Our target was UPF0235 protein Pla108_28850, from Planctomycetota, and the binder was a nanobody, a single antibody domain of 120 residues. Everything here, the structures as well as the outcomes, was computed: a model's score for the interface stood in for binding, and nothing was measured. Numbering ran sequentially along each chain.

Target sequence: MSDDRLRSVLEPSASGVVVRVRAQPGARRNGVTGLRENELCVAVTAPPDRGRANDAVVCVLAAALGIAKGRVELVSGPTNRHKRFAASGVSLDEATLALRAALP

Starting nanobody: EVQLVESGGGLVQPGGSLRLSCTTSTSDFSLYIMGWYRQAPGKQRELVASIGSNGRTGYADSMKGRFTISRDNARNTVFLEMNNLTTEDTAVYYCNANRLSDDGDLENYWGQGTQVTVSS

The two are predicted to dock like this:
Amino acid sequence: MSDDRLRSVLEPSASGVVVRVRAQPGARRNGVTGLRENELCVAVTAPPDRGRANDAVVCVLAAALGIAKGRVELVSGPTNRHKRFAASGVSLDEATLALRAALP
Amino acid sequence: EVQLVESGGGLVQPGGSLRLSCTTSTSDFSLYIMGWYRQAPGKQRELVASIGSNGRTGYADSMKGRFTISRDNARNTVFLEMNNLTTEDTAVYYCNANRLSDDGDLENYWGQGTQVTVSS
């Protein structure tokens, strides 16, 4: 897995990075499952309704990035499988290396 | 609660090598993503290397080729082998363990750190 593929799912921001996510609700397990186009695939056991899946994605991303849950925030796509989450206090380089270790 | 104990720090000359170890108290060690962070005086703590439950590794760009992270699940231990050390590597090095449990609990634990000093 090249670092260019991993960086393609990330955008640097003033306070950290934004992660482009393809959410997979109703999965058997929570976790980062791979990359698809320019998105990080995130499976969650939570159902797709009313933000339960979104909160579960926050937890998966926090674990993968090694940061507190409160530093991860949904910024677009609340009802769309294509979502963007902000991760504050983490650089592009740090996010890239953390995601490399978290991928299956 | 998981306890993490770092060891292997010390004083070393530039160009030298050190091997850091971090032993954990949990029987679930193999399920954790393990990481080494460092904090130099006056700077923010930064991630140096990470190793996933499946053994995949990631390294900060400035450490590539010089540092190697590895894990021994049988001994509940993660290692950081550091080579070609420079004075810029002087910092307190911290071990970190994190995971998202099957119950949805986010677990994140830190050791107390071990000092690495690179000085002639």

In its modelled pose, the starting design sat across two helical stretches of the target and the chain end that followed the second. Its third loop, CDR3, reached the first stretch: the binder's Leu100 lay against the target's Asn30, Cys59 and Val60, and its Leu106 against the target's Ala62, Ala63 and Lys69. The second loop, CDR2, covered the end of the chain, where the side chains of the binder's Asn54 and Arg56 hydrogen-bonded to target backbone around Arg100 and Leu103. Arg56 also sat close to target Arg100, a pairing of like charges. From CDR1, Ile33 touched target Ala102. At the framework edge, binder Leu47 rested on target Leu97, while binder Asp61 and Lys64 formed salt bridges with target Arg7 and Asp3.

The first candidate carried one swap in CDR3, N98R. Asn98 had made only light contact with the target's Ala63 and Gly66. The swap was predicted to stabilize the complex by a large margin, and it became the baseline. Arg98 now lay against Ala63 and Gly66, and its side chain hydrogen-bonded to the backbone of Ala63 and Ala64. A likely reason is reach: a long, polar, charged side chain could satisfy backbone that the shorter Asn had left alone.

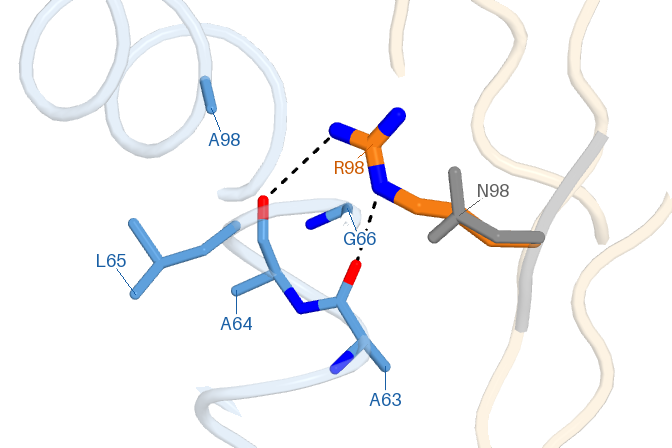
Close-up of N98R, with the old side chain in gray, the new one in orange and the target's Ala63, Ala64, Leu65, Gly66 and Ala98 in blue. Each close-up shows one of several predicted models, with close polar atoms joined by dashes; the discussion ignores those that don't recur across predictions.

Next came a pair of swaps further along CDR3, S101G and D102G. Neither Ser101 nor Asp102 had a steady contact with the target. By the model, this candidate was less likely to bind, so the baseline stayed. The two glycines touched nothing either, and binder Leu100 even picked up a contact with target Ala63, so the contacts did not explain the loss. Glycine does make a chain more flexible, and a looser loop may have been the cost, though the pair could not say which position mattered.

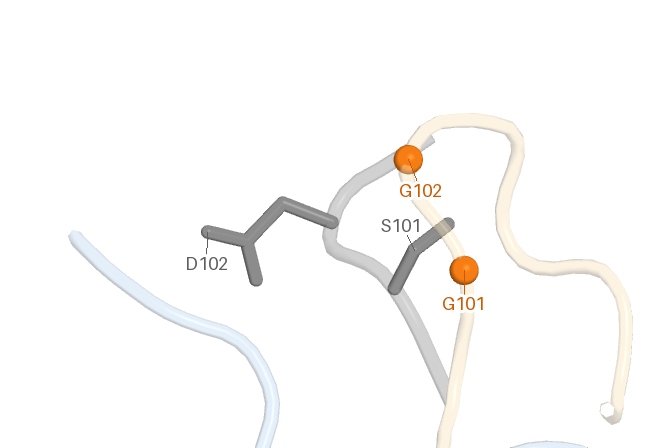
Close-up of S101G and D102G, with the old binder laid onto the new pose and no target residue near enough to be drawn.

The third candidate moved to CDR2 with S53T, at a position where Ser53 had no steady contact with the target. Predicted binding was essentially unchanged, and the baseline was kept. Thr53 found no partner either. It is a small polar residue much like serine, so a flat result was unsurprising.

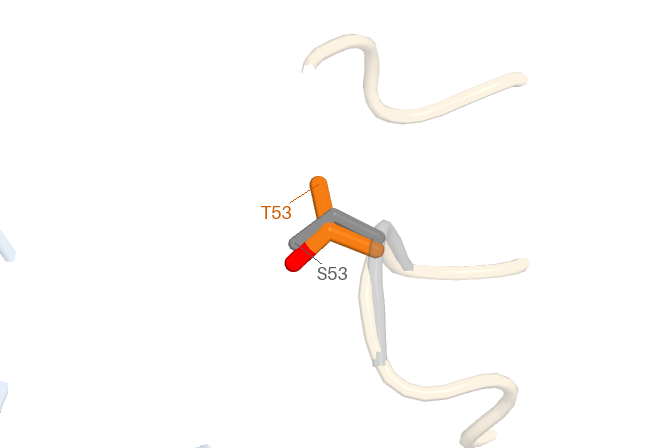
Close-up of S53T, where no target residue lies near enough to be drawn.

Then two CDR2 swaps were made together, N54H and R56N. In the baseline, the side chain of Asn54 hydrogen-bonded to the backbone of target Leu103. Arg56 lay on target Ala101 and Leu103 and hydrogen-bonded to the backbone of Pro104. Predicted binding was improved, and this pair became the new baseline. His54 gave up the hydrogen bond and rested on Pro104 instead, while Asn56 kept its contact with Ala101 and hydrogen-bonded to the backbone of Leu103 and Pro104. Binder Gly52 also gained a backbone-to-backbone hydrogen bond with target Ala101, although the salt bridge from binder Lys64 to target Asp3 was lost. One plausible gain was taking a positive charge away from the neighbourhood of target Arg100, but the two swaps were never separated.

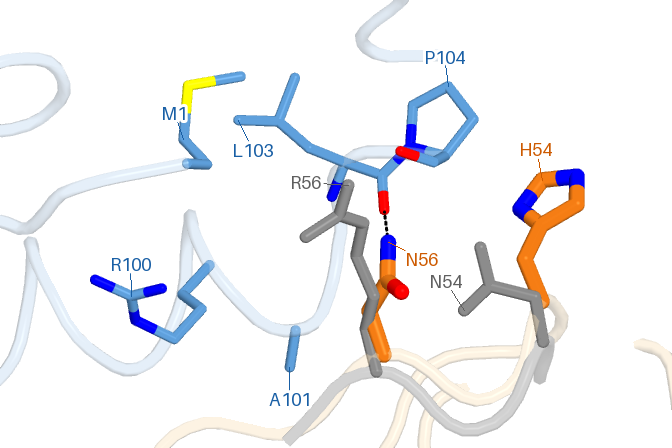
Close-up of N54H and R56N beside the target's Met1, Arg100, Ala101, Leu103 and Pro104.

The following candidate combined G58V in CDR2 with S101G in CDR3. Gly58 sat in light contact with the target's Leu97, Arg100 and Ala101, and the backbone of Ser101 now hydrogen-bonded to target Asn30. The pair was predicted to destabilize the complex severely, and the baseline stood. The model could not place this candidate reliably, so there were no new contacts to read. Val58 may simply have been too bulky for a spot where glycine already touched the target, but S101G was present too and could have contributed.

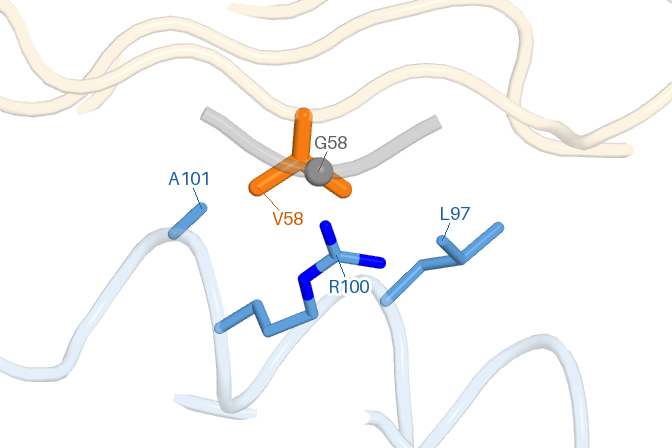
Close-up of G58V beside the target's Leu97, Arg100 and Ala101.

Two neighbours of Gly58 were tried next, T57M and Y59F. Thr57 lightly touched target Arg100 and Ala101, and Tyr59 brushed target Leu97. The model saw no real difference in binding, so the baseline carried on. Met57 kept the same light contacts, and Phe59 touched Asp93 as well as Leu97. Phenylalanine keeps tyrosine's ring and loses only its hydroxyl, which had no listed role here, so that half of the result made sense.

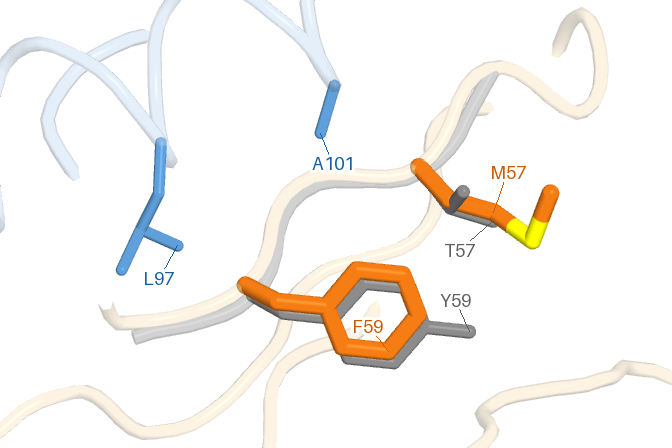
Close-up of T57M and Y59F, with the target's Leu97 and Ala101 drawn.

Position 58 came up again with G58Y, this time alongside L106I in CDR3. Gly58 had the same light contacts as before, and Leu106 lay against target Ala63. By the model, this candidate was far less likely to bind, and the baseline was retained. Again no trustworthy pose emerged. A large aromatic side chain in place of glycine was the likelier problem, since L106I exchanged one greasy residue for another of equal size, but the test did not isolate either swap.

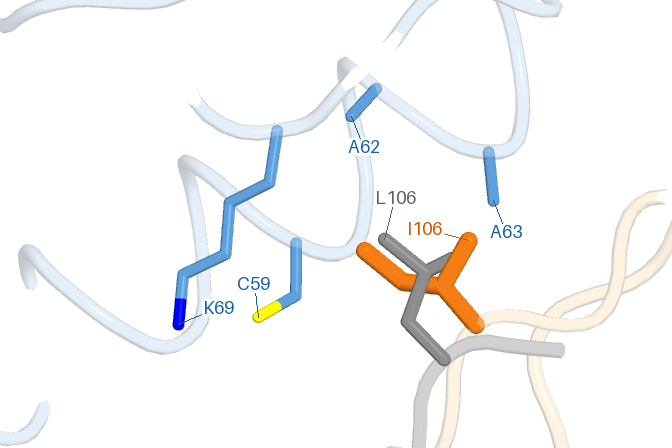
Close-up of L106I beside the target's Cys59, Ala62, Ala63 and Lys69.

After that came G58D with D102G. Gly58 was still close to the target's Leu97, Arg100 and Ala101, while Asp102 lightly touched Arg29, Asn30 and Thr45. Predicted binding was sharply reduced, so the baseline did not move. The pose was once more too uncertain to interpret. A negative charge near target Arg100 might have looked attractive on paper, yet any such benefit did not rescue the pair; lack of room at position 58 remained a reasonable guess.

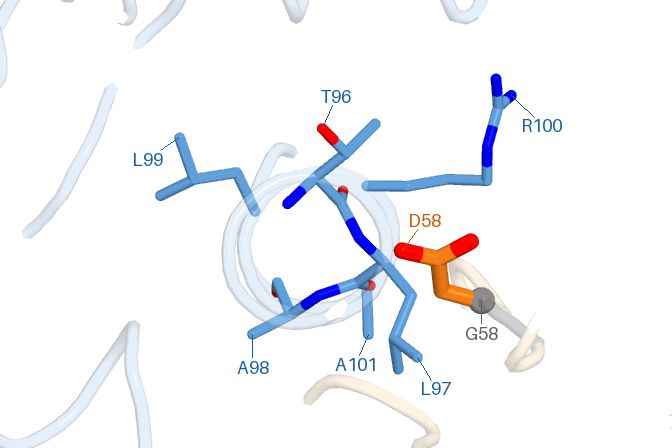
Close-up of G58D, laid onto the earlier design's pose, with the target's Thr96 to Ala101 drawn.

Attention then turned to two contact residues at once, N56W in CDR2 and L100Y in CDR3. Asn56 lay on target Ala101 and hydrogen-bonded to the backbone of Leu103 and Pro104, while Leu100 was buried against Asn30, Cys59 and Val60. The complex was predicted to be strongly destabilized, and the baseline held. Trp56 still reached Ala101 and Pro104, with a hydrogen bond to the backbone of Pro104, but Tyr100 no longer contacted Cys59, and the backbone hydrogen bond from binder Leu47 to target Glu94 disappeared. Two large aromatics may have been more than these sites could hold, though which one did the harm stayed open.

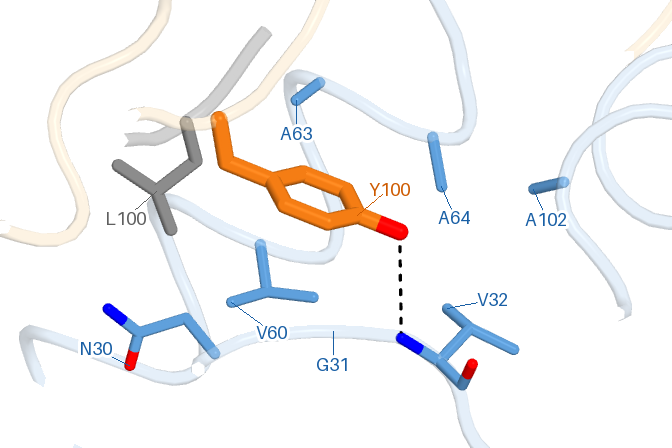
Close-up of L100Y, with target residues including Asn30, Val60, Ala63 and Ala102 drawn.

Another candidate also changed position 100, now with L100V, and added N108M further along CDR3. Leu100 contacted target Asn30, Cys59 and Val60, and Asn108 had no steady contact. This candidate was more likely to bind, by the model, and it became the baseline. Val100 held on to all three of the old contacts with a smaller side chain, and Met108 settled on target Gly66 and Ile67. Binder Leu106 also regained or added contacts with Cys59, Ala62 and Lys69. New greasy contact from Met108 was a sensible explanation, but the gain belonged to the pair.

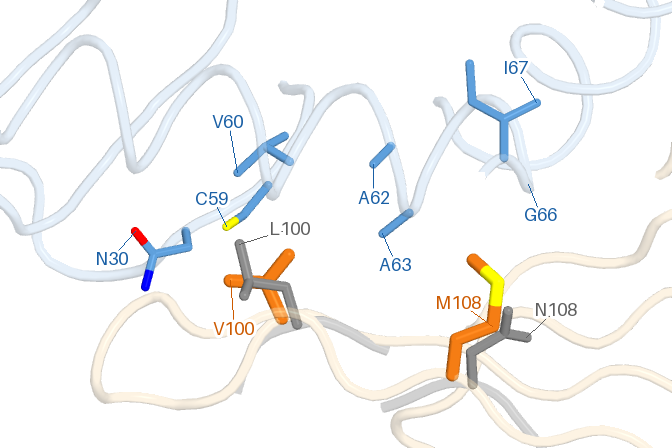
Close-up of L100V and N108M, with the target's Asn30, Cys59, Val60, Ala62, Ala63, Gly66 and Ile67 drawn.

The next pair was G58L and Y59F. Gly58 made its usual light contacts, and Tyr59 grazed target Leu97. Predicted binding was greatly reduced, and the baseline remained. Here the pose could be read: Leu58 actually gained contact with target Leu97, Ala98 and Ala101. In exchange, binder Leu47 lost both its hydrogen bond to Glu94 and its contact with Leu97, and the side chain of binder Tyr37 lost a hydrogen bond to the backbone of Gly66. The added bulk had probably pushed the neighbouring framework away.

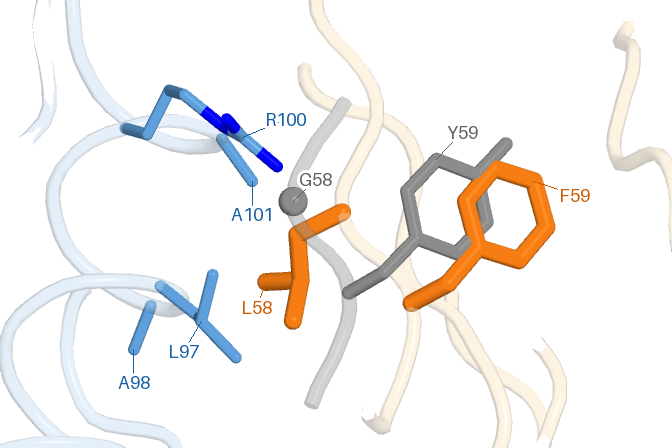
Close-up of G58L and Y59F beside the target's Leu97, Ala98, Arg100 and Ala101.

A single swap followed in CDR3, D102P, where Asp102 had only light contact with target Asn30 and Thr45. The prediction was level with the baseline, which was kept. Pro102 made the same light contacts, so the charge of Asp102 seemed to matter little.

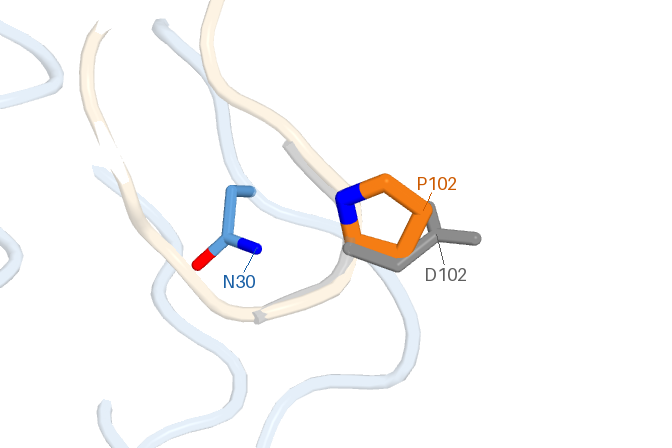
Close-up of D102P, with the target's Asn30 drawn.

R99I was tested next, also alone. Arg99 had only grazed target Ala63. Predicted binding did not shift appreciably, and the baseline stayed. Ile99 had no steady contact, and two contacts elsewhere dropped out, Ile33 with Ala102 and Leu106 with Ala62. Arg99 had offered little to lose, and the model evidently gave those other two small weight.

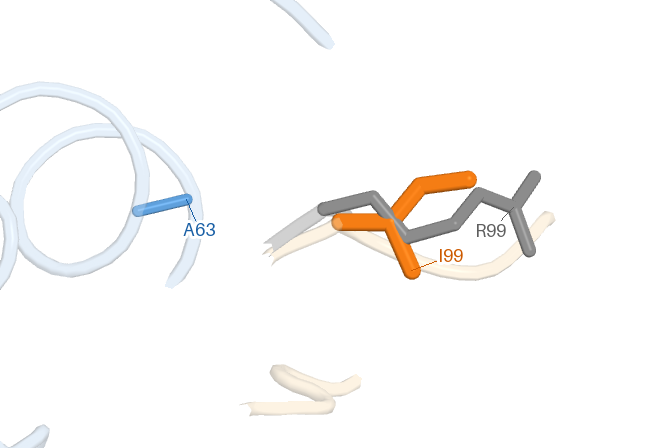
Close-up of R99I beside the target's Ala63.

Then came N56S with S101H. Asn56 had its contact with Ala101 and its hydrogen bonds to the backbone of Leu103 and Pro104; Ser101 had its backbone hydrogen bond to Asn30. The candidate was predicted to bind about as well as the baseline, which was not replaced. Ser56 kept Ala101 and the bond to Leu103 but not the one to Pro104. His101 kept the bond to Asn30, as might be expected when the backbone makes it.

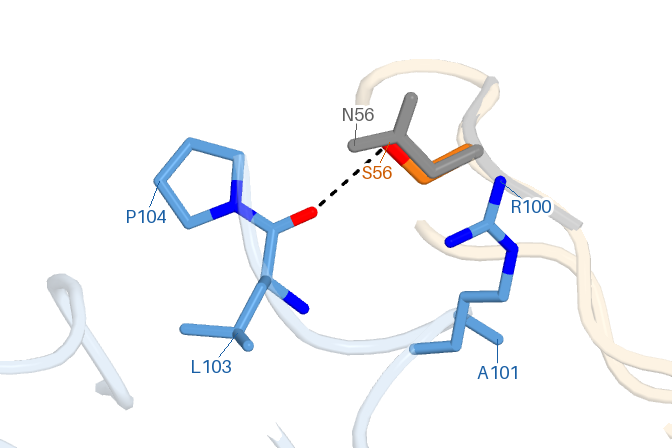
Close-up of N56S, with the target's Arg100, Ala101, Leu103 and Pro104 drawn.

The smallest possible step up from glycine, G58A, was then paired with M108N. Gly58 lightly touched Leu97, Arg100 and Ala101, and Met108 lay on Gly66 and Ile67. The pair was predicted to destabilize the complex badly, leaving the baseline in place. Ala58 pressed on Leu97, while Asn108 made no steady contact. The Tyr37 and Leu47 hydrogen bonds vanished again, as they had with Leu58. That suggested that even one methyl group was unwelcome, although losing Met108 may have added to the damage.

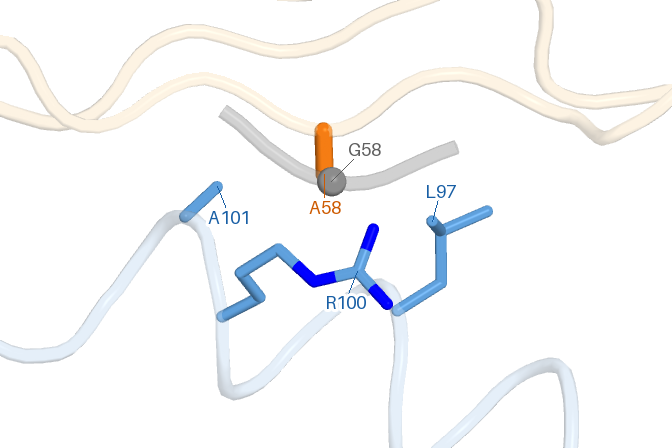
Close-up of G58A beside the target's Leu97, Arg100 and Ala101.

Position 56 was then changed on its own, with N56M. Asn56 still had Ala101 and its two backbone partners, Leu103 and Pro104. Predicted binding was unchanged, and the baseline stood. Met56 kept only the contact with Ala101. Greasy contact may have made up for the missing hydrogen bonds, or those bonds may have counted for little.

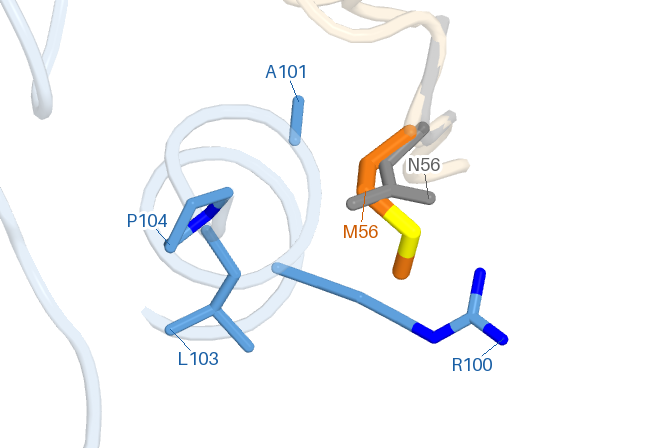
Close-up of N56M beside the target's Arg100, Ala101, Leu103 and Pro104.

That was the last candidate, and the best design overall was the baseline it had been compared with. It carried N98R, N54H, R56N, L100V and N108M, and its predicted binding was far better than that of the starting nanobody.

Final nanobody: EVQLVESGGGLVQPGGSLRLSCTTSTSDFSLYIMGWYRQAPGKQRELVASIGSHGNTGYADSMKGRFTISRDNARNTVFLEMNNLTTEDTAVYYCNARRVSDDGDLEMYWGQGTQVTVSS

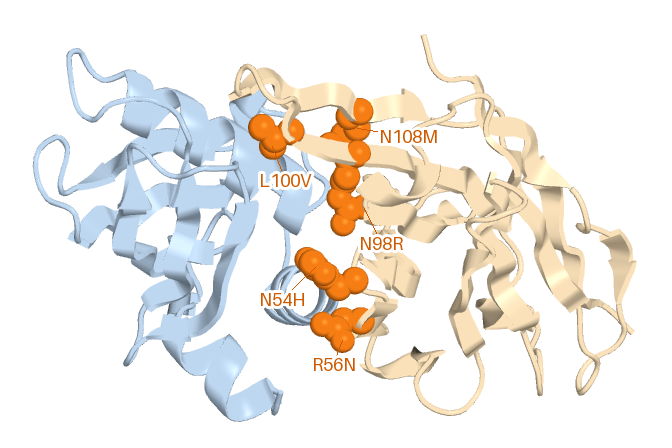
The whole final complex, with the target in pale blue, the binder in pale orange and the side chains that differ from the start shown as orange spheres.

So what did this target want from a binder, as far as the predictions went? The clearest answer was at position 98, where a long side chain able to hydrogen-bond to the backbone of target Ala63 and Ala64 was strongly favored; Arg98 was the one large gain from a single swap. Around it, the predictions favored modest greasy residues: Val100 against Asn30, Cys59 and Val60, Leu106 along Cys59 to Ala63, and Met108 on Gly66 and Ile67. The support for Val100 and Met108 was shared between them, and Leu106 was only ever changed alongside position 58.

At the chain end, His54 on Pro104 and Asn56 on Ala101 did well together. Position 56 was forgiving, with Met alone, and Ser in a pair, leaving the prediction level; Trp was not favored in its one pairing with Tyr100. At the framework edge, Leu47 beside Leu97 and Glu94, and Tyr37 at Gly66, looked worth protecting, since both were disturbed in the readable failures at position 58.

The strongest warning concerned position 58 itself. Val, Tyr, Asp, Leu and Ala all came with large predicted losses, always beside a second swap, so the advice is to keep glycine there. Double glycine at 101 and 102 was also disfavored, whereas Pro102 alone was tolerated. Swaps at residues with little contact, such as S53T and R99I, mostly changed nothing.